# Nanobody substitutions against a bacterial UPF0213 protein

Target, the UPF0213 protein in the ldhD 5' region (possibly one domain of it): MEAPSENGFYFYVLWCADQTLYTGYTVNLKQRVARHNSGQGAKYTRVPKRRPVQLLYYESFENQHDAMSAEYFFKKQSRKEKLKYLKNNGVIVTTFSH

Starting nanobody (VHH): QVQLVESGGGLVQAGGSLRLSCAASGYTSSIYAMGWFRQAPGKEREGVAAMILSSGRTLYADSVKGRFTISRDKGKNTVYLQMDSLKPEDTATYYCAAFVKLGPGEGSVQWGQGTQVTVSS

Modelled complex:
Amino acid sequence: MEAPSENGFYFYVLWCADQTLYTGYTVNLKQRVARHNSGQGAKYTRVPKRRPVQLLYYESFENQHDAMSAEYFFKKQSRKEKLKYLKNNGVIVTTFSH
Amino acid sequence: QVQLVESGGGLVQAGGSLRLSCAASGYTSSIYAMGWFRQAPGKEREGVAAMILSSGRTLYADSVKGRFTISRDKGKNTVYLQMDSLKPEDTATYYCAAFVKLGPGEGSVQWGQGTQVTVSS
């Protein structure tokens, strides 16, 4: 999914290379994804096995408080609920067993 | 657009109970979750409880698990928060929230006006 270039209030979801989900908030989504991939992002994505990350999904909001409230709610859901929400928004991930 | 009407706040002694309600009206088909956040003076607003409307799945903050129960009326967009074993730490303004999808890549949170809950020791 292509990240918007403009500043905004974004709740977003990443697909990590270890097939985990990362949920975040940012005002500049394109820059934030690049920082995750450079290893200068969140502590979670600094672990090499979790990179590269892919932007799976985002929602824009009219203010920071609303975006962070949506992030808070999404973060507390189970993996199954998160994947169901993503599927309902047209985002499907394929998990692999090795 | 969505409107929320909250009720049920008040003053109660520690150990007591209150029941909050929140009724949603307007274009409610776009609501996918409803719940409560709370804010005490000088603190950030925090999530308390929420329900995913399609499944009925509930979520709770750790601080309220076992004491608070979120529920809904079948066929209505009205949710309830039963608050039992209340503690002074539960004192806050409680805001109903509706999580709304406006379209692809665009979300919104509709907030109620807030209802005060005061738990005296």

The site comprised a strand of the target, Tyr57 to Phe61, and a helical face running from His65 past Phe73 to Glu81 and Tyr85. Numbering is sequential along each chain and follows no antibody scheme. All structures, and the binding outcomes drawn from them, were computed rather than measured. Each round was compared with the parent sequence, the best design up to that point.

## The Ser60 strand and the Glu81 helix

Round 1 introduced E106D in CDR3, where Glu106 only grazed the target's Glu59 and Ser60. The target was predicted to find this variant a looser partner, and it was dropped. Asp106 grazed the same residues, while binder Leu59 lost its contact with Gln77. The local contacts did not explain the decline.

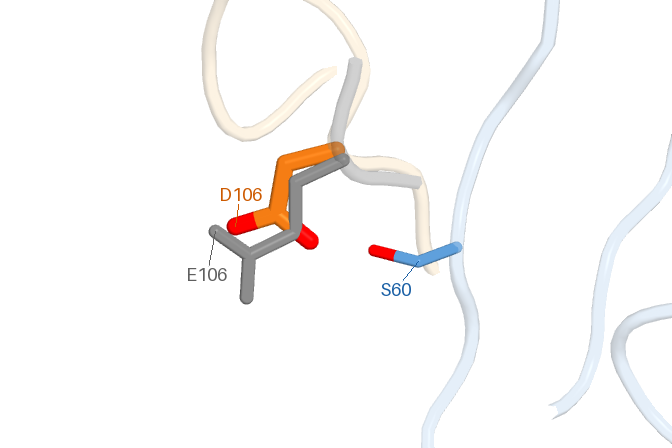
E106D beside target Ser60, with the old side chain in gray, the new one in orange and target residues in blue. In every panel, a dashed line is a polar contact in that particular model; only those that persist from model to model count as bonds in the text.

Round 2 combined S29E+R57S+E106R. Ser29 in CDR1 had no stable contact, Arg57 in CDR2 formed a salt bridge with target Glu81, and Glu106 skimmed the strand. Predicted affinity rose sharply, and the variant became the parent sequence. Ser57 hydrogen-bonded to Glu81, Glu29 stayed free, Arg106 brushed Ser60, and binder Ile52 reached Gln77. The salt bridge was apparently dispensable. Replacing an acid near target Glu59 may have eased repulsion, although no substitution was isolated.

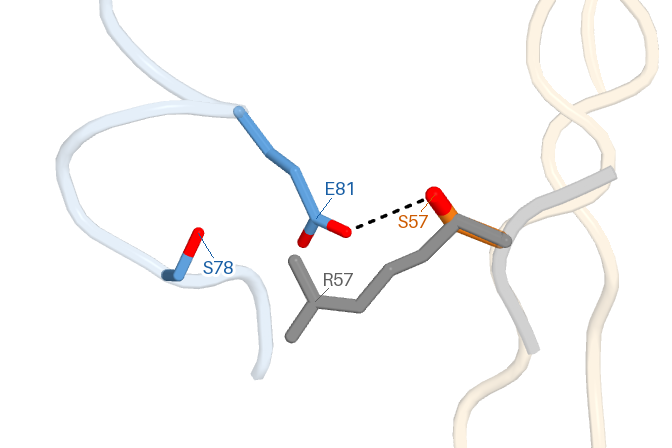
R57S with target Ser78 and Glu81.

Round 3 tested L59I+K101R+G105I. Leu59 in CDR2 lay against target Phe73, Lys76 and Gln77. In CDR3, Lys101 hydrogen-bonded to Tyr57 and Asn89 and paired with Glu59, while the Gly105 backbone bonded to Ser60. Modelled binding appeared essentially unaffected, so the parent sequence stayed. Ile59 preserved its contacts, Arg101 kept only the salt bridge, and Ile105 added packing on target Tyr57 and Tyr58 while retaining one bond to Ser60. Gains and losses may have cancelled.

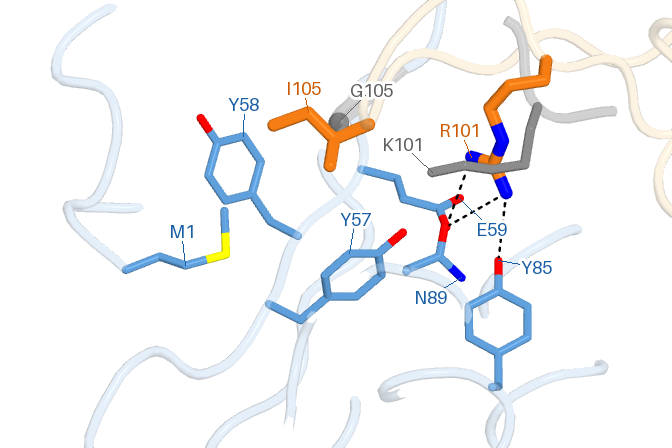
K101R and G105I with target residues including Tyr57, Tyr58, Glu59 and Asn89.

Round 4 made Y32W+G103R+G105A. Tyr32 in CDR1 rested on target Phe73 and Tyr85, Gly103 in CDR3 had no stable contact, and Gly105 bonded to Ser60. The variant outperformed the parent sequence in predicted binding and replaced it. Trp32 packed against Phe74 and Tyr85, Ala105 met Tyr58 while keeping both bonds to Ser60, and Arg103 remained free. Binder Lys101 now packed on Glu59 without a salt bridge. Added nonpolar contact with target aromatics was a plausible cause, but credit could not be divided.

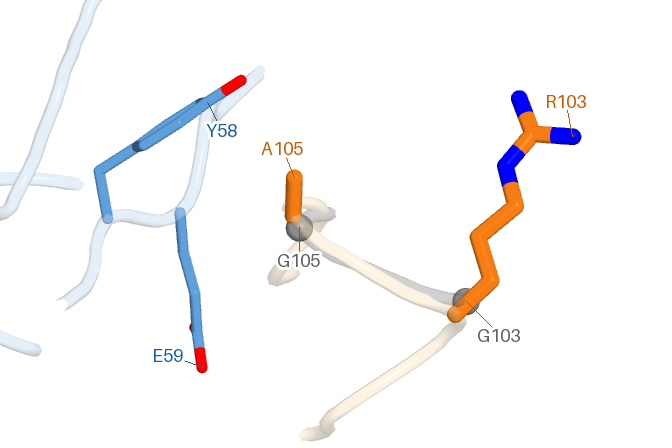
G105A and G103R with target Tyr58 and Glu59.

## The rim and the Phe73 helix

Round 5 placed T28K in CDR1, where Thr28 had no lasting contact with the target. The variant was predicted to be an about equally tight partner and was not retained. Lys28 also made no contact, so its charge probably had little to act on.

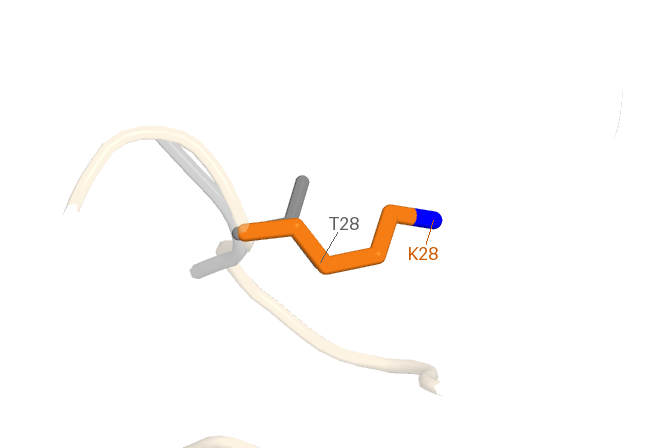
T28K, with no target residue near enough to be drawn.

Round 6 introduced F99Y+G107K+V109R in CDR3. Phe99 sat against target Ser69, Ala70 and Phe73, Gly107 shared a backbone hydrogen bond with Ser60, and Val109 touched Phe61 and Asp66. Computed affinity fell steeply, and the set was discarded. No reliable bound arrangement emerged, so new contacts could not be assigned. Enlarging three interface residues at once may have crowded the loop.

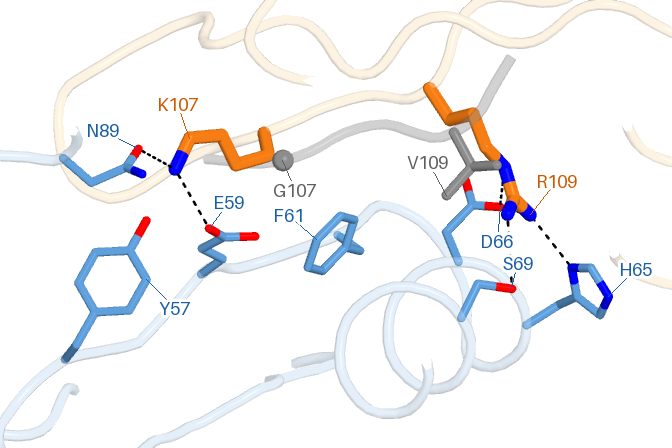
G107K and V109R with target residues including Glu59, Phe61, His65 and Asp66.

Round 7 modelled G56S at a CDR2 position with no persistent target contact. It appeared to leave predicted binding about the same, and the parent sequence was kept. Ser56 likewise stayed clear of the target, suggesting room for a small side chain but no benefit from it.

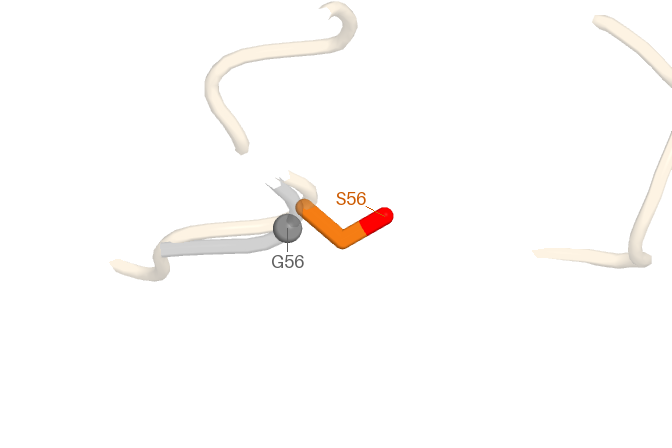
G56S, with no target residue within drawing range.

Round 8 combined A50M+S54Q+S57N in CDR2. Ala50 touched target Phe73, Ser54 was free, and Ser57 bonded to Glu81. Predicted binding greatly underperformed that of the parent sequence, which stayed. Met50 still touched Phe73, Gln54 grazed Asn88, and Asn57 still bonded to Glu81. These contacts did not account for the loss, although methionine may have fitted poorly in a space suited to alanine.

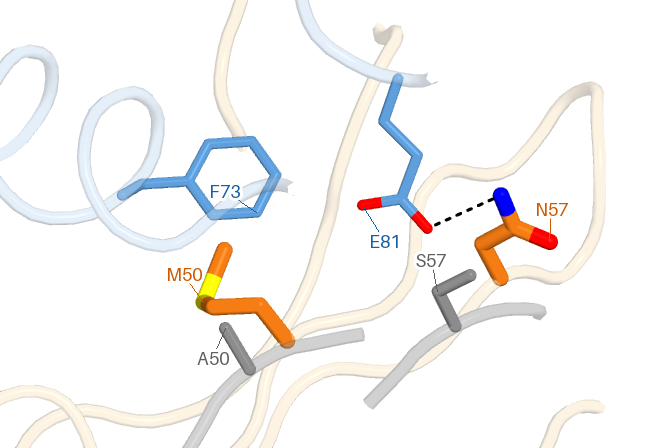
A50M and S57N with target Phe73 and Glu81.

## CDR3 between strand and helix

Round 9 tested V100T, at a position lacking any steady contact with the target. The model made this variant a far looser partner, and it was rejected. Thr100 only brushed target Glu59, which explained little. Threonine resembles valine in shape but is polar, so the substitution may have disturbed nonpolar packing that supported the loop.

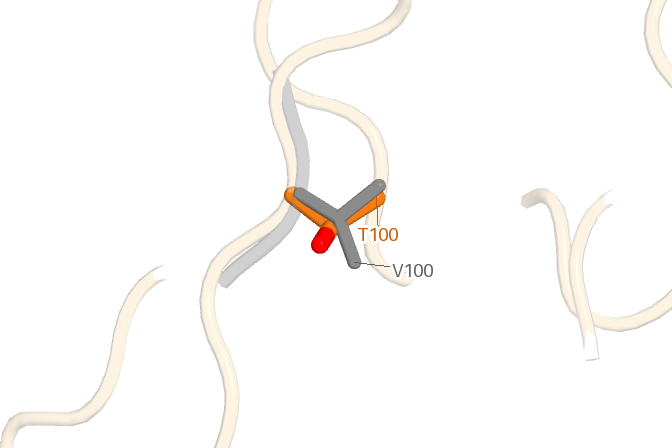
V100T, with no target residue close enough to be shown.

Round 10 made P104G, where Pro104 also had no stable target contact. Predicted affinity rose, and the variant became the parent sequence. Gly104 made no contact either, so the effect was presumably indirect. Glycine permits backbone angles that proline forbids, which may have helped neighboring Ala105 settle against the target strand.

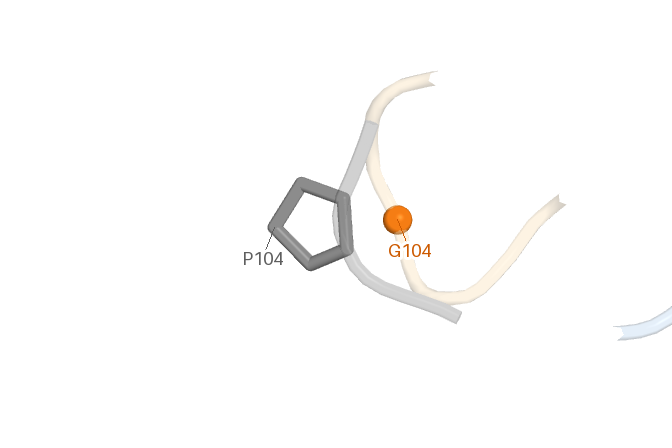
P104G, with no target residue lying near enough to appear.

Round 11 examined F99Y alone, replacing the ring that lay against target Ser69, Ala70 and Phe73. It appeared to impair modelled binding severely and was not kept. The complex could not be placed with confidence. Tyrosine adds only a hydroxyl, so this largely nonpolar spot probably lacked the space or a hydrogen-bonding partner for it.

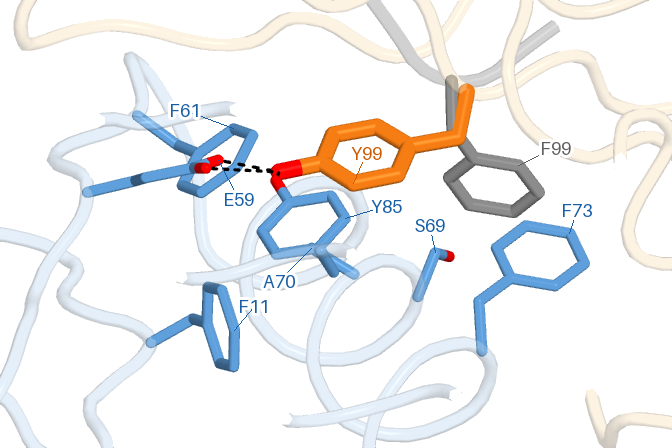
F99Y with target residues including Ser69, Ala70 and Phe73.

Round 12 introduced G107N at the glycine whose backbone bonded to that of target Ser60. In predicted binding the variant fell far short of the parent sequence, which was retained. No dependable pose was obtained. The loop may have relied on glycine's small size or backbone freedom to lie well along the strand.

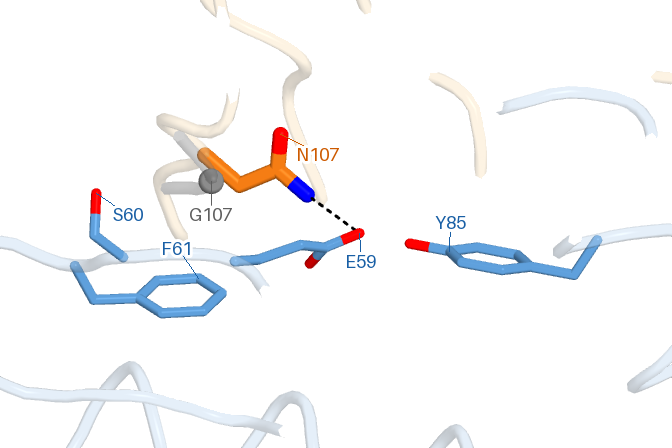
G107N with target Glu59, Ser60, Phe61 and Tyr85.

Round 13 tested V109H, where Val109 lay against target Asp66. The target was expected to find this a much looser partner, and the substitution was dropped. The bound position was again uncertain. Histidine here and arginine in round 6 could each in principle have paired with aspartate, so a compact nonpolar shape probably mattered more than charge complementarity.

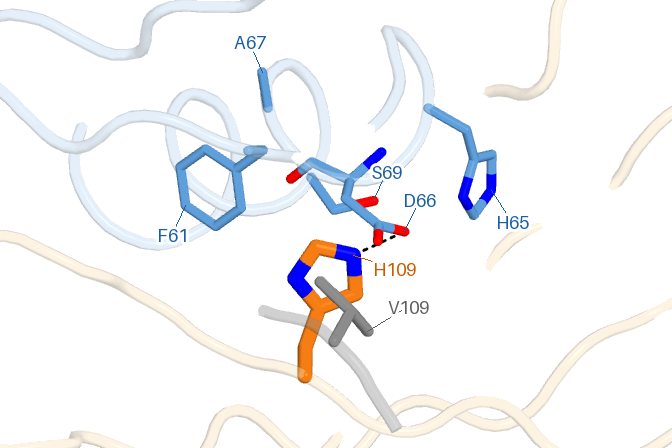
V109H with target residues including Phe61, His65, Asp66 and Ser69.

## The aromatic patch and its flanks

Round 14 combined W32Y+R106E+S108A, the first two restoring starting residues. Trp32 packed against target Phe74 and Tyr85, Arg106 skimmed Glu59 and Ser60, and Ser108 in CDR3 grazed Phe61. Computed affinity dropped sharply, leaving the parent sequence in place. Tyr32 contacted and hydrogen-bonded to Tyr85 but missed Phe74, while Glu106 and Ala108 made only glancing contacts. Binder Ser57 also lost its bond to Glu81. Reduced aromatic packing and the return of an acid near target Glu59 could both have contributed.

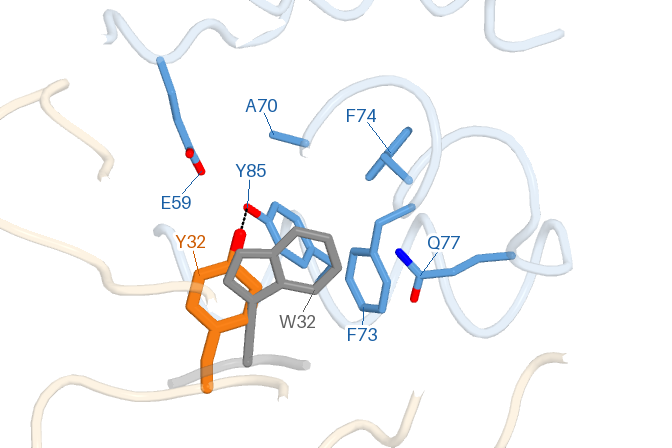
W32Y with target residues including Phe73, Phe74 and Tyr85.

Round 15 modelled A50P+S57Y+S108T. Ala50 touched target Phe73, Ser57 bonded to Glu81, and Ser108 brushed Phe61. The set appeared to weaken predicted binding greatly and was discarded. Pro50 and Thr108 kept the old contacts, and Tyr57 spread over Gln77, Ser78 and Glu81 without the hydrogen bond. Binder Leu59 lost Phe73 and Gln77. The bulky tyrosine or a proline-distorted backbone may have shifted this side of the nanobody.

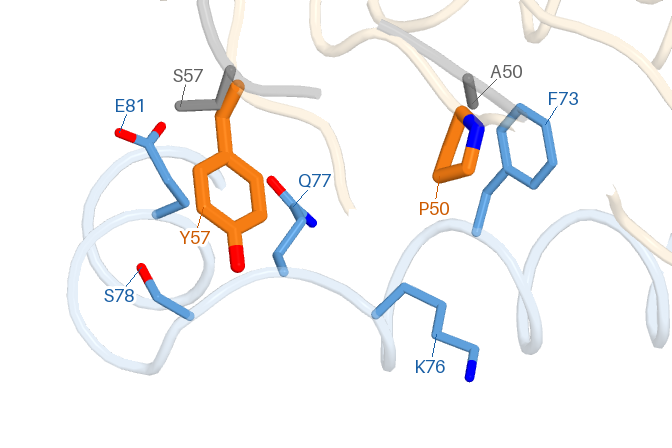
S57Y and A50P with target residues including Phe73, Gln77 and Glu81.

Round 16 made A50G+F99Y+G107K. Ala50 and Phe99 both lay against target Phe73, Phe99 also met Ser69 and Ala70, and Gly107 bonded to Ser60. The variant's predicted binding greatly underperformed that of the parent sequence, and it was not adopted. Gly50 scarcely reached Phe73, Tyr99 retained only Ala70, and binder Trp32 lost Phe74. Lys107 kept the backbone bond, packed against Glu59 and Phe61, and formed a salt bridge with Glu59. These additions apparently could not offset the eroded aromatic packing.

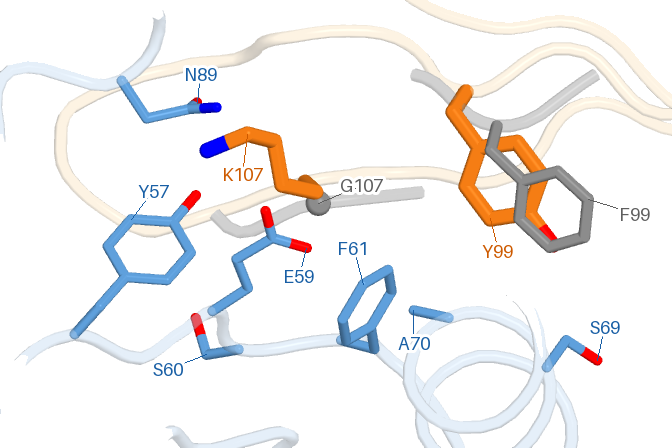
G107K and F99Y with target residues including Glu59, Ser60, Phe61 and Ala70.

## What the predictions favor at this site

The best design came from round 10 and carried S29E+Y32W+R57S+G103R+P104G+G105A+E106R. It had a confidently modelled interface and was predicted to bind far better than the starting nanobody.

Its sequence: QVQLVESGGGLVQAGGSLRLSCAASGYTESIWAMGWFRQAPGKEREGVAAMILSSGSTLYADSVKGRFTISRDKGKNTVYLQMDSLKPEDTATYYCAAFVKLRGARGSVQWGQGTQVTVSS

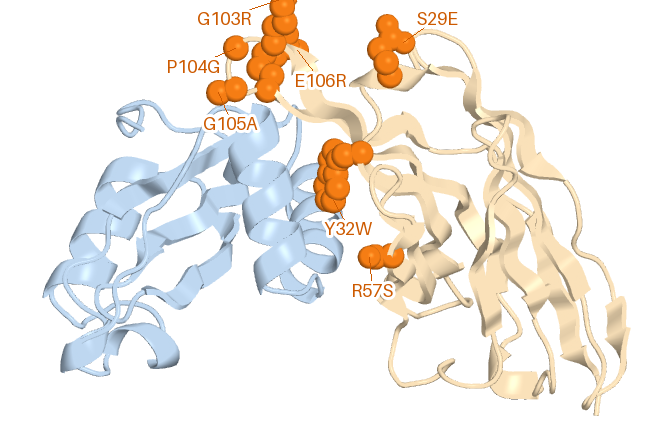
The whole final complex, with the target in pale blue, the binder in pale orange and side chains that differ from the start as orange spheres.

The predictions favored nonpolar cover for the target's aromatic patch: binder Phe99, Ala50, Leu59 and framework Phe37 around Phe73, and Trp32 against Phe74 and Tyr85. Binder Ser57 supplied a small polar partner for Glu81. Framework Arg45 and Trp111, never varied, met His65, with Trp111 also hydrogen-bonding to Asp66.

Along the target strand, the models favored backbone bonds to Ser60 from binder Ala105 and Gly107, with Lys101 lying against Tyr57, Glu59 and Asn89. They also preferred flexible glycine at binder position 104, compact valine at 100 and 109, and arginine over an acid at 106. Support for Trp32, Ala50, Ser57, Ala105 and Arg106 came from combined substitutions and was therefore less direct.

The clearest features to avoid in the binder were a hydroxyl on the ring at 99, polar replacements for Val100 or Val109, and asparagine or lysine in place of Gly107. Every set that altered Ala50 was also predicted to bind far worse. Preserving close fit and loop shape appeared to matter more than adding salt bridges.